Designing a minibinder against a ribonuclease P protein

The target is the protein component of ribonuclease P from Candidatus Magasanikbacteria: MLKKTHRLRKSKDYKRLVQNSRSYRFGALSVRVKPNQKNITRVGVVAGIAISKKAVVRNRVRRQLQEIMRLFLKEEKVRQGFDIMVRPDARAISLSYDKLRETLGNILQKVGVYAN

The starting binder has 80 residues: QNEEEEEEELEEIETYQDILANFIDEGDFEEAIEIARDILKDLGGKLRNKKVLRKVIKFIRRFADIYASKKLRVLKARAQ

Here is the predicted structure of the unmutated complex.
Amino acid sequence: MLKKTHRLRKSKDYKRLVQNSRSYRFGALSVRVKPNQKNITRVGVVAGIAISKKAVVRNRVRRQLQEIMRLFLKEEKVRQGFDIMVRPDARAISLSYDKLRETLGNILQKVGVYAN
Amino acid sequence: QNEEEEEEELEEIETYQDILANFIDEGDFEEAIEIARDILKDLGGKLRNKKVLRKVIKFIRRFADIYASKKLRVLKARAQ
């Protein structure tokens, strides 16, 4: 589970991200990223009804991606100072944890927030 | 040009719908209300496209149903 300091939680923060960033897709994942002028990166994983009508399925995918991001942050693989929204589509349901982690790492690299 | 704008508007609406559903899943109903209010306000100026309009109307109906259902469940729990 992401620490509270690393969580995007307020509707105004999500709205700002949607209005002021572009969506970048790589496979079953898309992200939106914007500098936040803080010293800390905040992450929101948005698993919506389009993925599945079953809350259990949405929650499973959400928690998998949250755990991957938690580890990336703990291992300092993600640069600080960004708001990041991660949005899976239905294809994410059938991906293994390792495939989700690989895909997420690749898209973070493409958008320039993955630390070497 | 017009097709690219339509796709961007539809993707934005779908993203807002997913954010709303996510707030509801997490029990953050106040944030869900705020994002729904913001969607209606911001999309009011963009409702020239019938596909966008239908999507907004469907979104409003879905949110209203979810909110009423969750509120009723809370009221039933308090009555016991």

The site is rich in positive charge, including the target's Lys10, Lys15, Arg58, Arg62 and Arg87, alongside a hydrophobic patch of Tyr14, Val18, Val46 and Met85. The binder's first helix lies across this patch, while its second runs past the target's Ser11, Lys15 and Gln19.

All complexes here are computer models, and all binding outcomes are predictions from them, not measurements. Each round makes substitutions in the current lead, initially the starting binder.

1. What do Glu14Gln, Asn22Met and Asp42Tyr do together? Predicted binding is about unchanged, so none is kept. Binder position 22 trades hydrogen bonds to the target's backbone and Arg62 for packing against Tyr14 and Val46, while position 42 loses its salt bridge to the target's Lys15. New packing may offset the lost polar contacts.

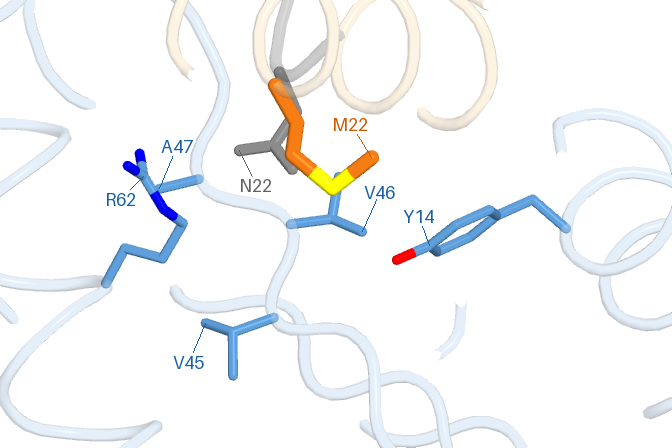
Asn22Met near the target's Tyr14, Val46 and Arg62, with the old side chain gray, the new one orange and target residues blue. These views use one predicted model apiece and draw its polar contacts as dashes; the text goes by what most predictions agree on, which may be fewer bonds.

2. How does the binder fare with Thr15Trp, Glu34Asn and Asp42Gln? Affinity is expected to stay similar, and the lead stands. The tryptophan spreads across the target's strands, reaching Arg32 and Val46, but loses threonine's hydrogen bond to Arg87. The binder's Glu11 also loses its salt bridges, perhaps cancelling any gain.

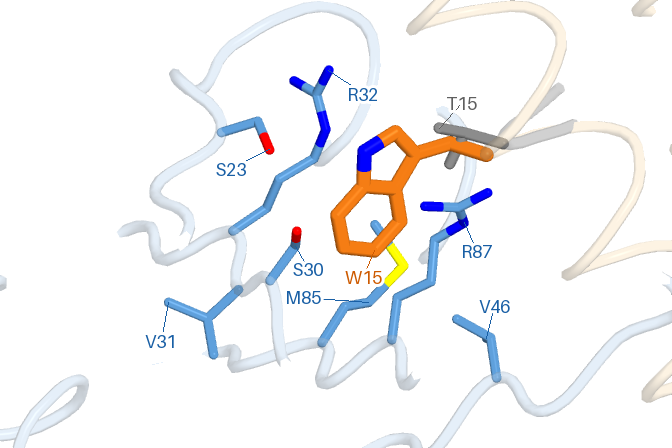
Thr15Trp with the target's Arg32, Val46, Met85 and Arg87.

3. What about Tyr16Phe, Ile35Leu and Ile66Arg, one in each helix? They are predicted to boost binding, and this design becomes the current lead. The binder's Phe16 rests on the target's Lys15 and Val18 as tyrosine did, Leu35 only grazes the target's Ser11, and Arg66 makes no lasting contact. The binder's Thr15 now reaches the target's Val18, but these small shifts do not clearly explain the gain.

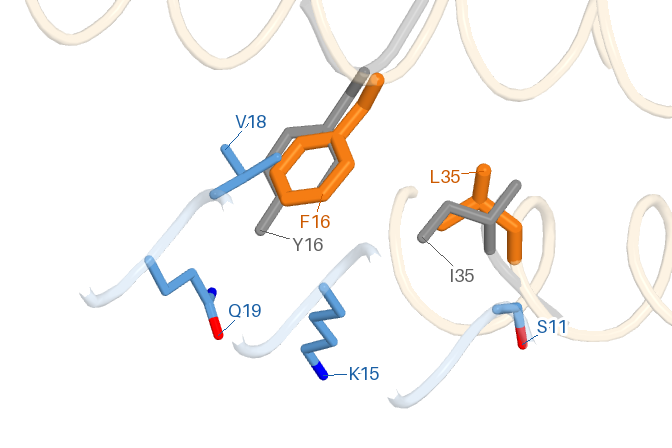
Tyr16Phe and Ile35Leu beside the target's Ser11, Lys15 and Val18.

4. What follows from Thr15Tyr, Phe23Tyr and Asp42Trp? The set is expected to reduce affinity and is dropped. Both tyrosines form new hydrogen bonds, yet binder position 15 loses its bond to the target's Arg87, and position 42 its salt bridge to the target's Lys15. Similar losses were tolerated earlier, so the cause is uncertain.

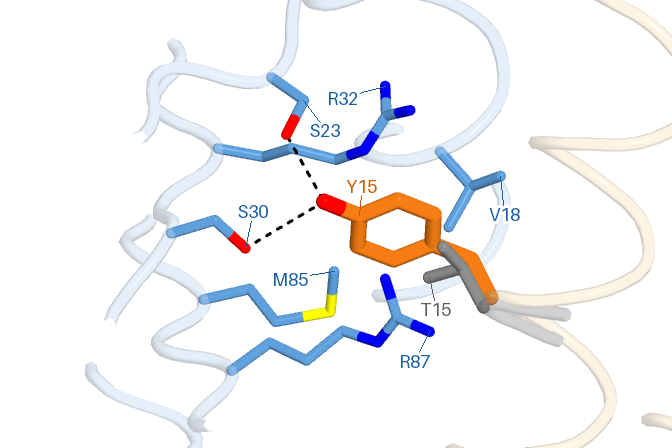
Thr15Tyr among the target's Val18, Ser23, Ser30 and Arg87.

5. Suppose the first helix takes Glu12Asp, Ile19Thr and Phe23Trp? This is predicted to diminish binding sharply, and no reliable bound arrangement emerges. In the lead, which stays, Ile19 nestles against the target's Tyr14, Val46 and Met85. A smaller, polar threonine plausibly suits that patch poorly, and tryptophan may crowd the space beside Tyr14.

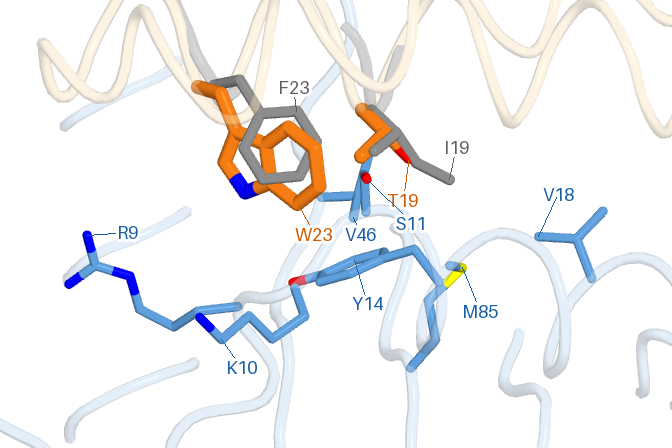
Phe23Trp and Ile19Thr near the target's Ser11, Tyr14, Val46 and Met85.

6. How do Glu31Asp, Leu35Phe and Asp42Glu in the second helix compare? Affinity is expected to fall, so they are discarded. The binder's Glu31 forms a salt bridge with the target's Lys10 and hydrogen bonds with Ser11; aspartate, apparently too short, loses both interactions. Added contacts from the binder's Phe35 and Glu42 do not compensate.

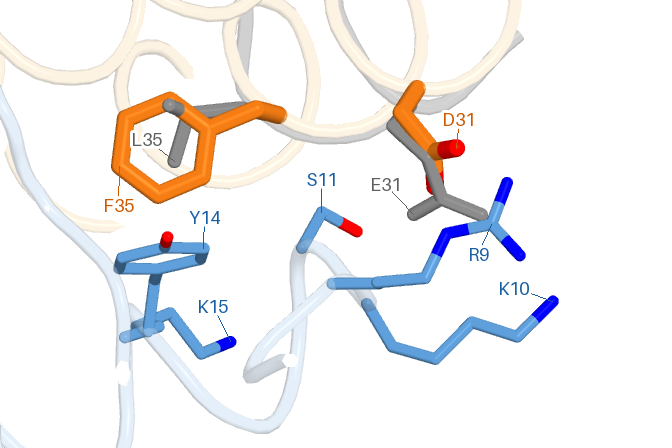
Glu31Asp and Leu35Phe beside the target's Lys10, Ser11 and Lys15.

7. What happens with Glu11Ile, Asp18Met and Ile19Phe? They are predicted to diminish binding greatly, leaving no trustworthy model of the complex, and are set aside. The lead's Glu11 and Asp18 both pair with the target's Arg87, which uncharged side chains cannot do. Phenylalanine may also be too bulky for the space the binder's Ile19 fills.

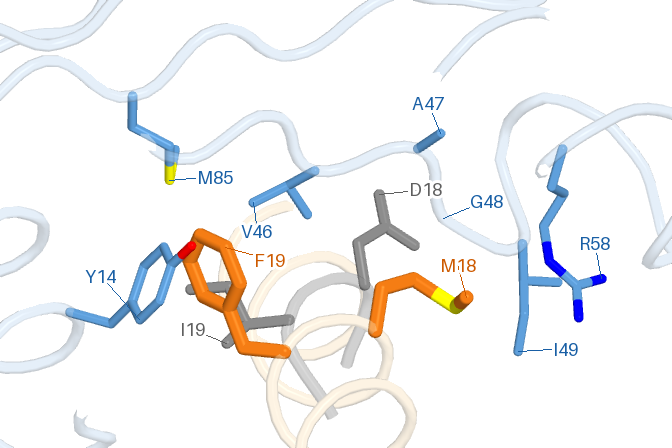
Asp18Met and Ile19Phe, overlaid on the earlier design's pose, near the target's Tyr14, Val46, Gly48 and Met85.

8. Where do Asp25Ser, Glu34Met and Phe59Glu take the design? They are expected to reduce affinity, and the lead is retained. Serine gives up aspartate's salt bridges to the target's Arg58 and Arg62, methionine loses a hydrogen bond to the target's Ser11, and binder position 59 no longer leans on the target's Ile49. Any of these losses could contribute.

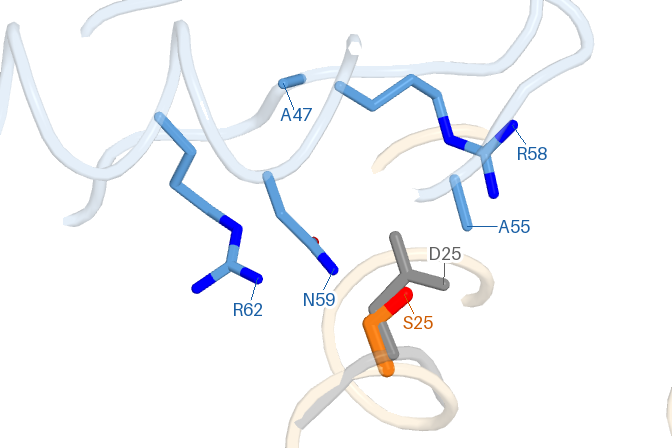
Asp25Ser facing the target's Arg58 and Arg62.

9. What is the effect of Asp18Pro, Ala21Lys and Leu35Phe? The combination is predicted to diminish binding severely, with no dependable placement on the target, and is not kept. Proline tends to disrupt a helix and cannot replace aspartate's salt bridge to the target's Arg87. Lysine, where alanine touched the target's Ile49, probably brings unwelcome positive charge near Arg58.

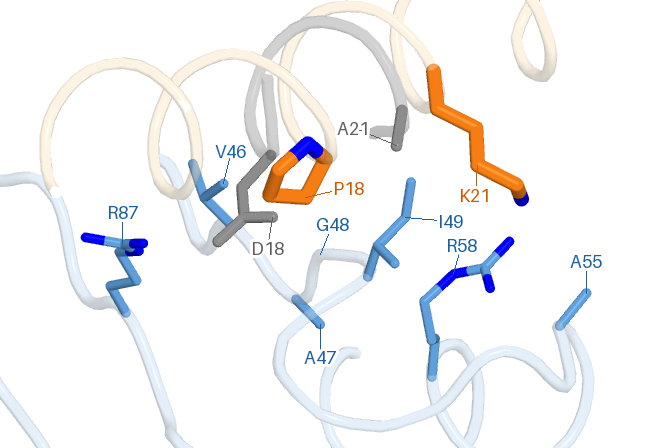
Asp18Pro and Ala21Lys, overlaid on the earlier design's pose, near the target's Ile49, Arg58 and Arg87.

10. And Phe16Val, Phe23Tyr and Glu34His? Expected affinity drops, so the lead stays. The smaller valine gives up most of phenylalanine's packing on the target's Lys15 and Val18, and histidine loses the hydrogen bond to the target's Ser11. The binder's Tyr23 again bonds to the backbone of the target's Arg9 and Ser11, without rescuing the design.

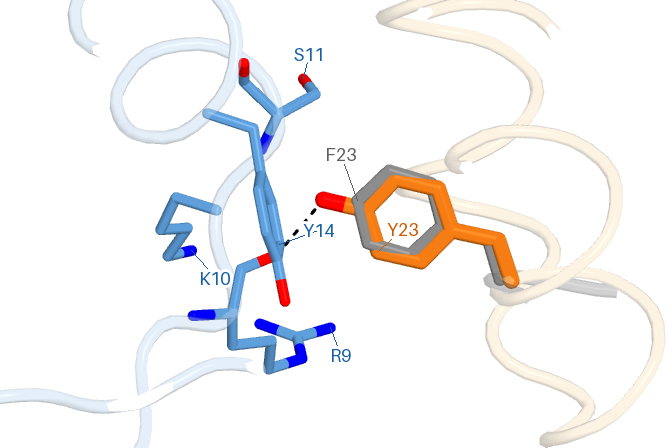
Phe23Tyr against the target's Arg9, Ser11 and Tyr14.

11. What comes of Ala21Asp, Asn22Thr and Leu43Tyr? They are expected to enhance affinity, and all three enter the current lead. The binder's Asp21 hydrogen-bonds to the backbone of the target's Ile49, and Thr22 to that of Ala47, replacing asparagine's bonds to Val45 and Arg62. Tyrosine reaches the target's Gln19, where leucine made no steady contact. Short polar side chains seem to suit the exposed backbone, although the credit cannot be divided and the binder's Asp18 and Asp25 lose some contacts.

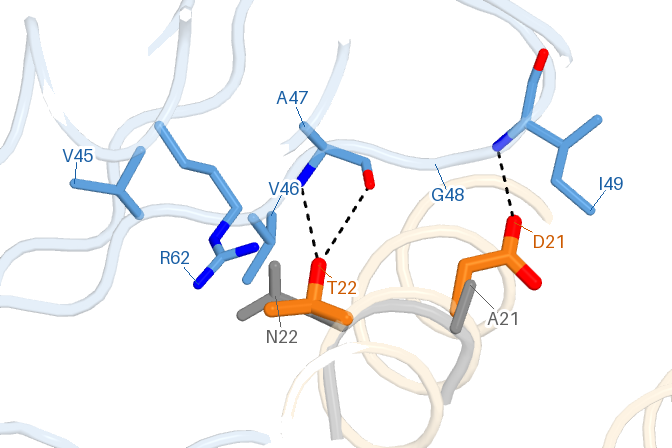
Asn22Thr and Ala21Asp along the target's Val46, Ala47, Gly48 and Ile49.

12. How does this lead respond to Glu11Ser, Thr15Val and Leu47Ile? Predicted binding hardly moves, and none is adopted. Serine loses the salt bridge to the target's Arg87. Valine, shaped like threonine, keeps the packing on the target's Val18, Met85 and Arg87 without the hydrogen bond, so neither polar contact appears essential. Binder position 47 stays clear of the interface.

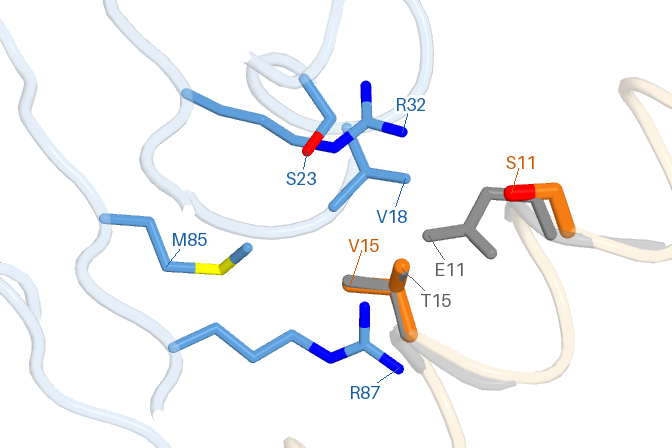
Thr15Val and Glu11Ser near the target's Val18, Met85 and Arg87.

13. What do Glu12Gln, Asp21Leu and Asp38Tyr bring? They are predicted to diminish binding and are left behind. Leucine still packs on the target's Gly48 and Ile49 but cannot hydrogen-bond to the backbone. Tyrosine touches more of the target yet forfeits the salt bridge to Lys15. Removing three acids probably also weakens attraction to this basic surface.

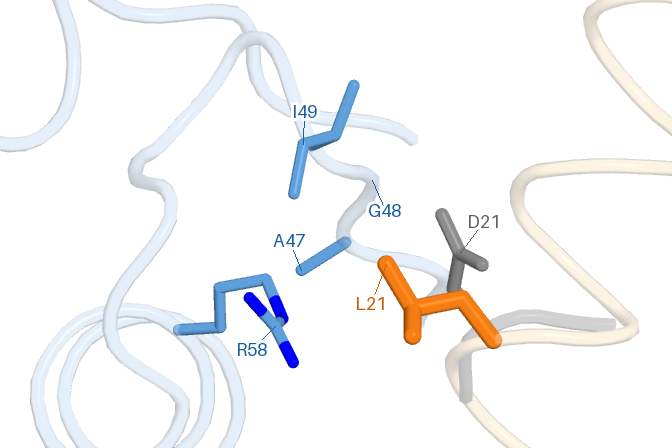
Asp21Leu beside the target's Gly48, Ile49 and Arg58.

14. What if the binder carries Thr15Gln, Ile19Met and Asp38Trp? These are expected to reduce affinity substantially, so the lead holds. Glutamine bonds to the target's Arg32 but leaves Val18 and Met85, and methionine also loses touch with the target's Met85. Tryptophan gives up the salt bridge to the target's Lys15. Poorer coverage of the hydrophobic patch is a likely contributor.

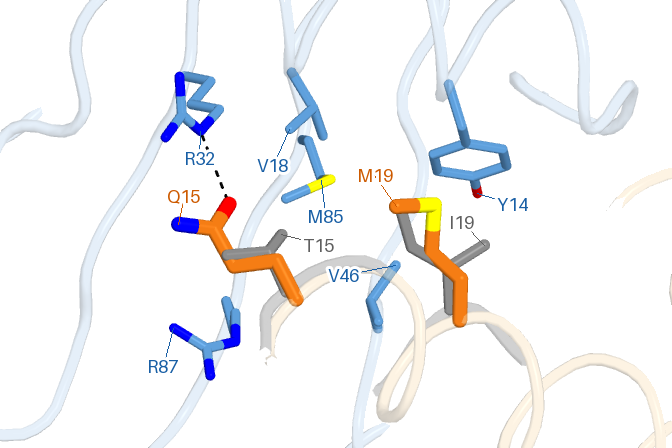
Thr15Gln and Ile19Met near the target's Val18, Arg32, Val46 and Met85.

15. How do Glu12Arg, Asp21Glu and Leu35Tyr perform? Predicted binding falls steeply, no convincing complex forms, and the set is dropped. Arginine, replacing a glutamate that touched the target's Val18, adds positive charge against a positive target. The longer acid at binder position 21 may miss the target's Ile49 backbone, and tyrosine may crowd Ser11.

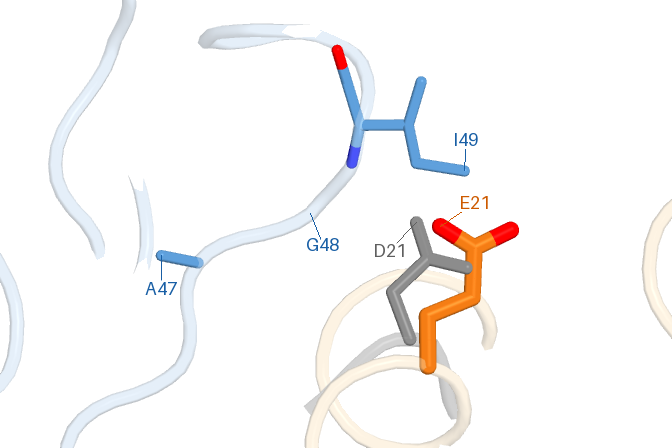
Asp21Glu, overlaid on the earlier design's pose, beside the target's Ala47, Gly48 and Ile49.

16. What results from Asp18Ser, Glu31Gln and Tyr43Phe? They are expected to reduce affinity and are not carried forward. Serine replaces the salt bridge to the target's Arg87 with a hydrogen bond. Glutamine keeps the bond to the target's Ser11 backbone but loses the other hydrogen bond to that residue, and phenylalanine lacks the hydroxyl that held Gln19. These modest losses may add up.

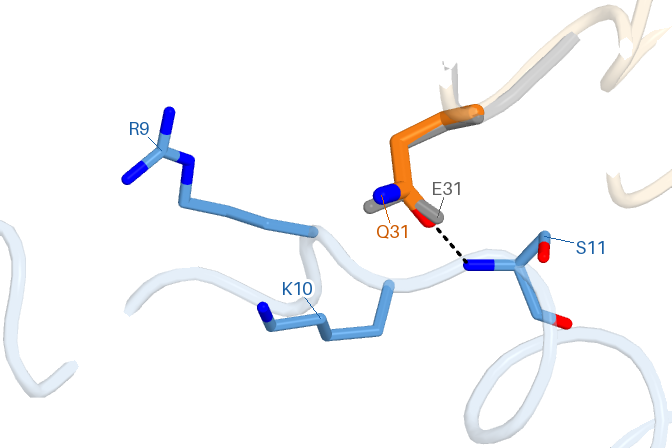
Glu31Gln beside the target's Arg9, Lys10 and Ser11.

The best design comes from round 11 and carries Tyr16Phe, Ala21Asp, Asn22Thr, Ile35Leu, Leu43Tyr and Ile66Arg. It is predicted to bind far better than the start, with a confidently modeled interface.

Its sequence is: QNEEEEEEELEEIETFQDILDTFIDEGDFEEAIELARDILKDYGGKLRNKKVLRKVIKFIRRFADRYASKKLRVLKARAQ

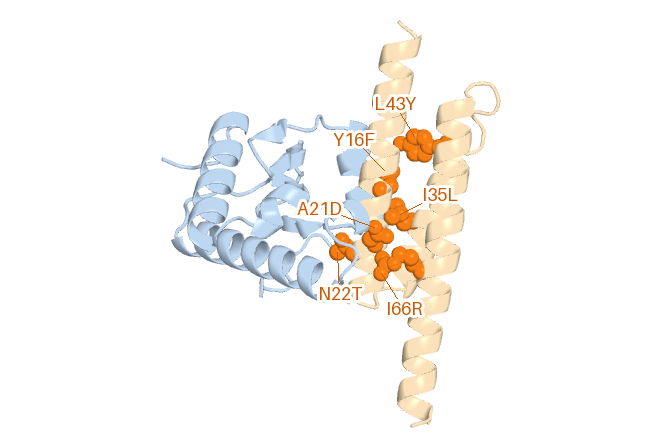
The final complex, with the target pale blue, the binder pale orange and side chains that differ from the start as orange spheres.

Because substitutions came in groups, preferences at single positions remain inferences. The predictions favor a closely fitted hydrophobic center on the binder: Ile19 against the target's Tyr14, Val46 and Met85, flanked by Phe16, Phe23 and threonine or valine at position 15. Around it, they favor the binder's short, polar Asp21 and Thr22 along the target's backbone from Ala47 to Ile49, and its Tyr43 reaching the target's Gln19.

They also favor acids on the binder's rim: Asp18 facing the target's Arg87, Asp25 its Arg58, Glu31 its Lys10 and Ser11, and Asp38 its Lys15. The salt bridges from the binder's Glu11 and Asp42 appear more dispensable. The predictions argue against replacing the binder's Ile19, enlarging Phe23, placing an aromatic ring at position 35 or 38, or putting proline or positive charge on the first helix's binding face.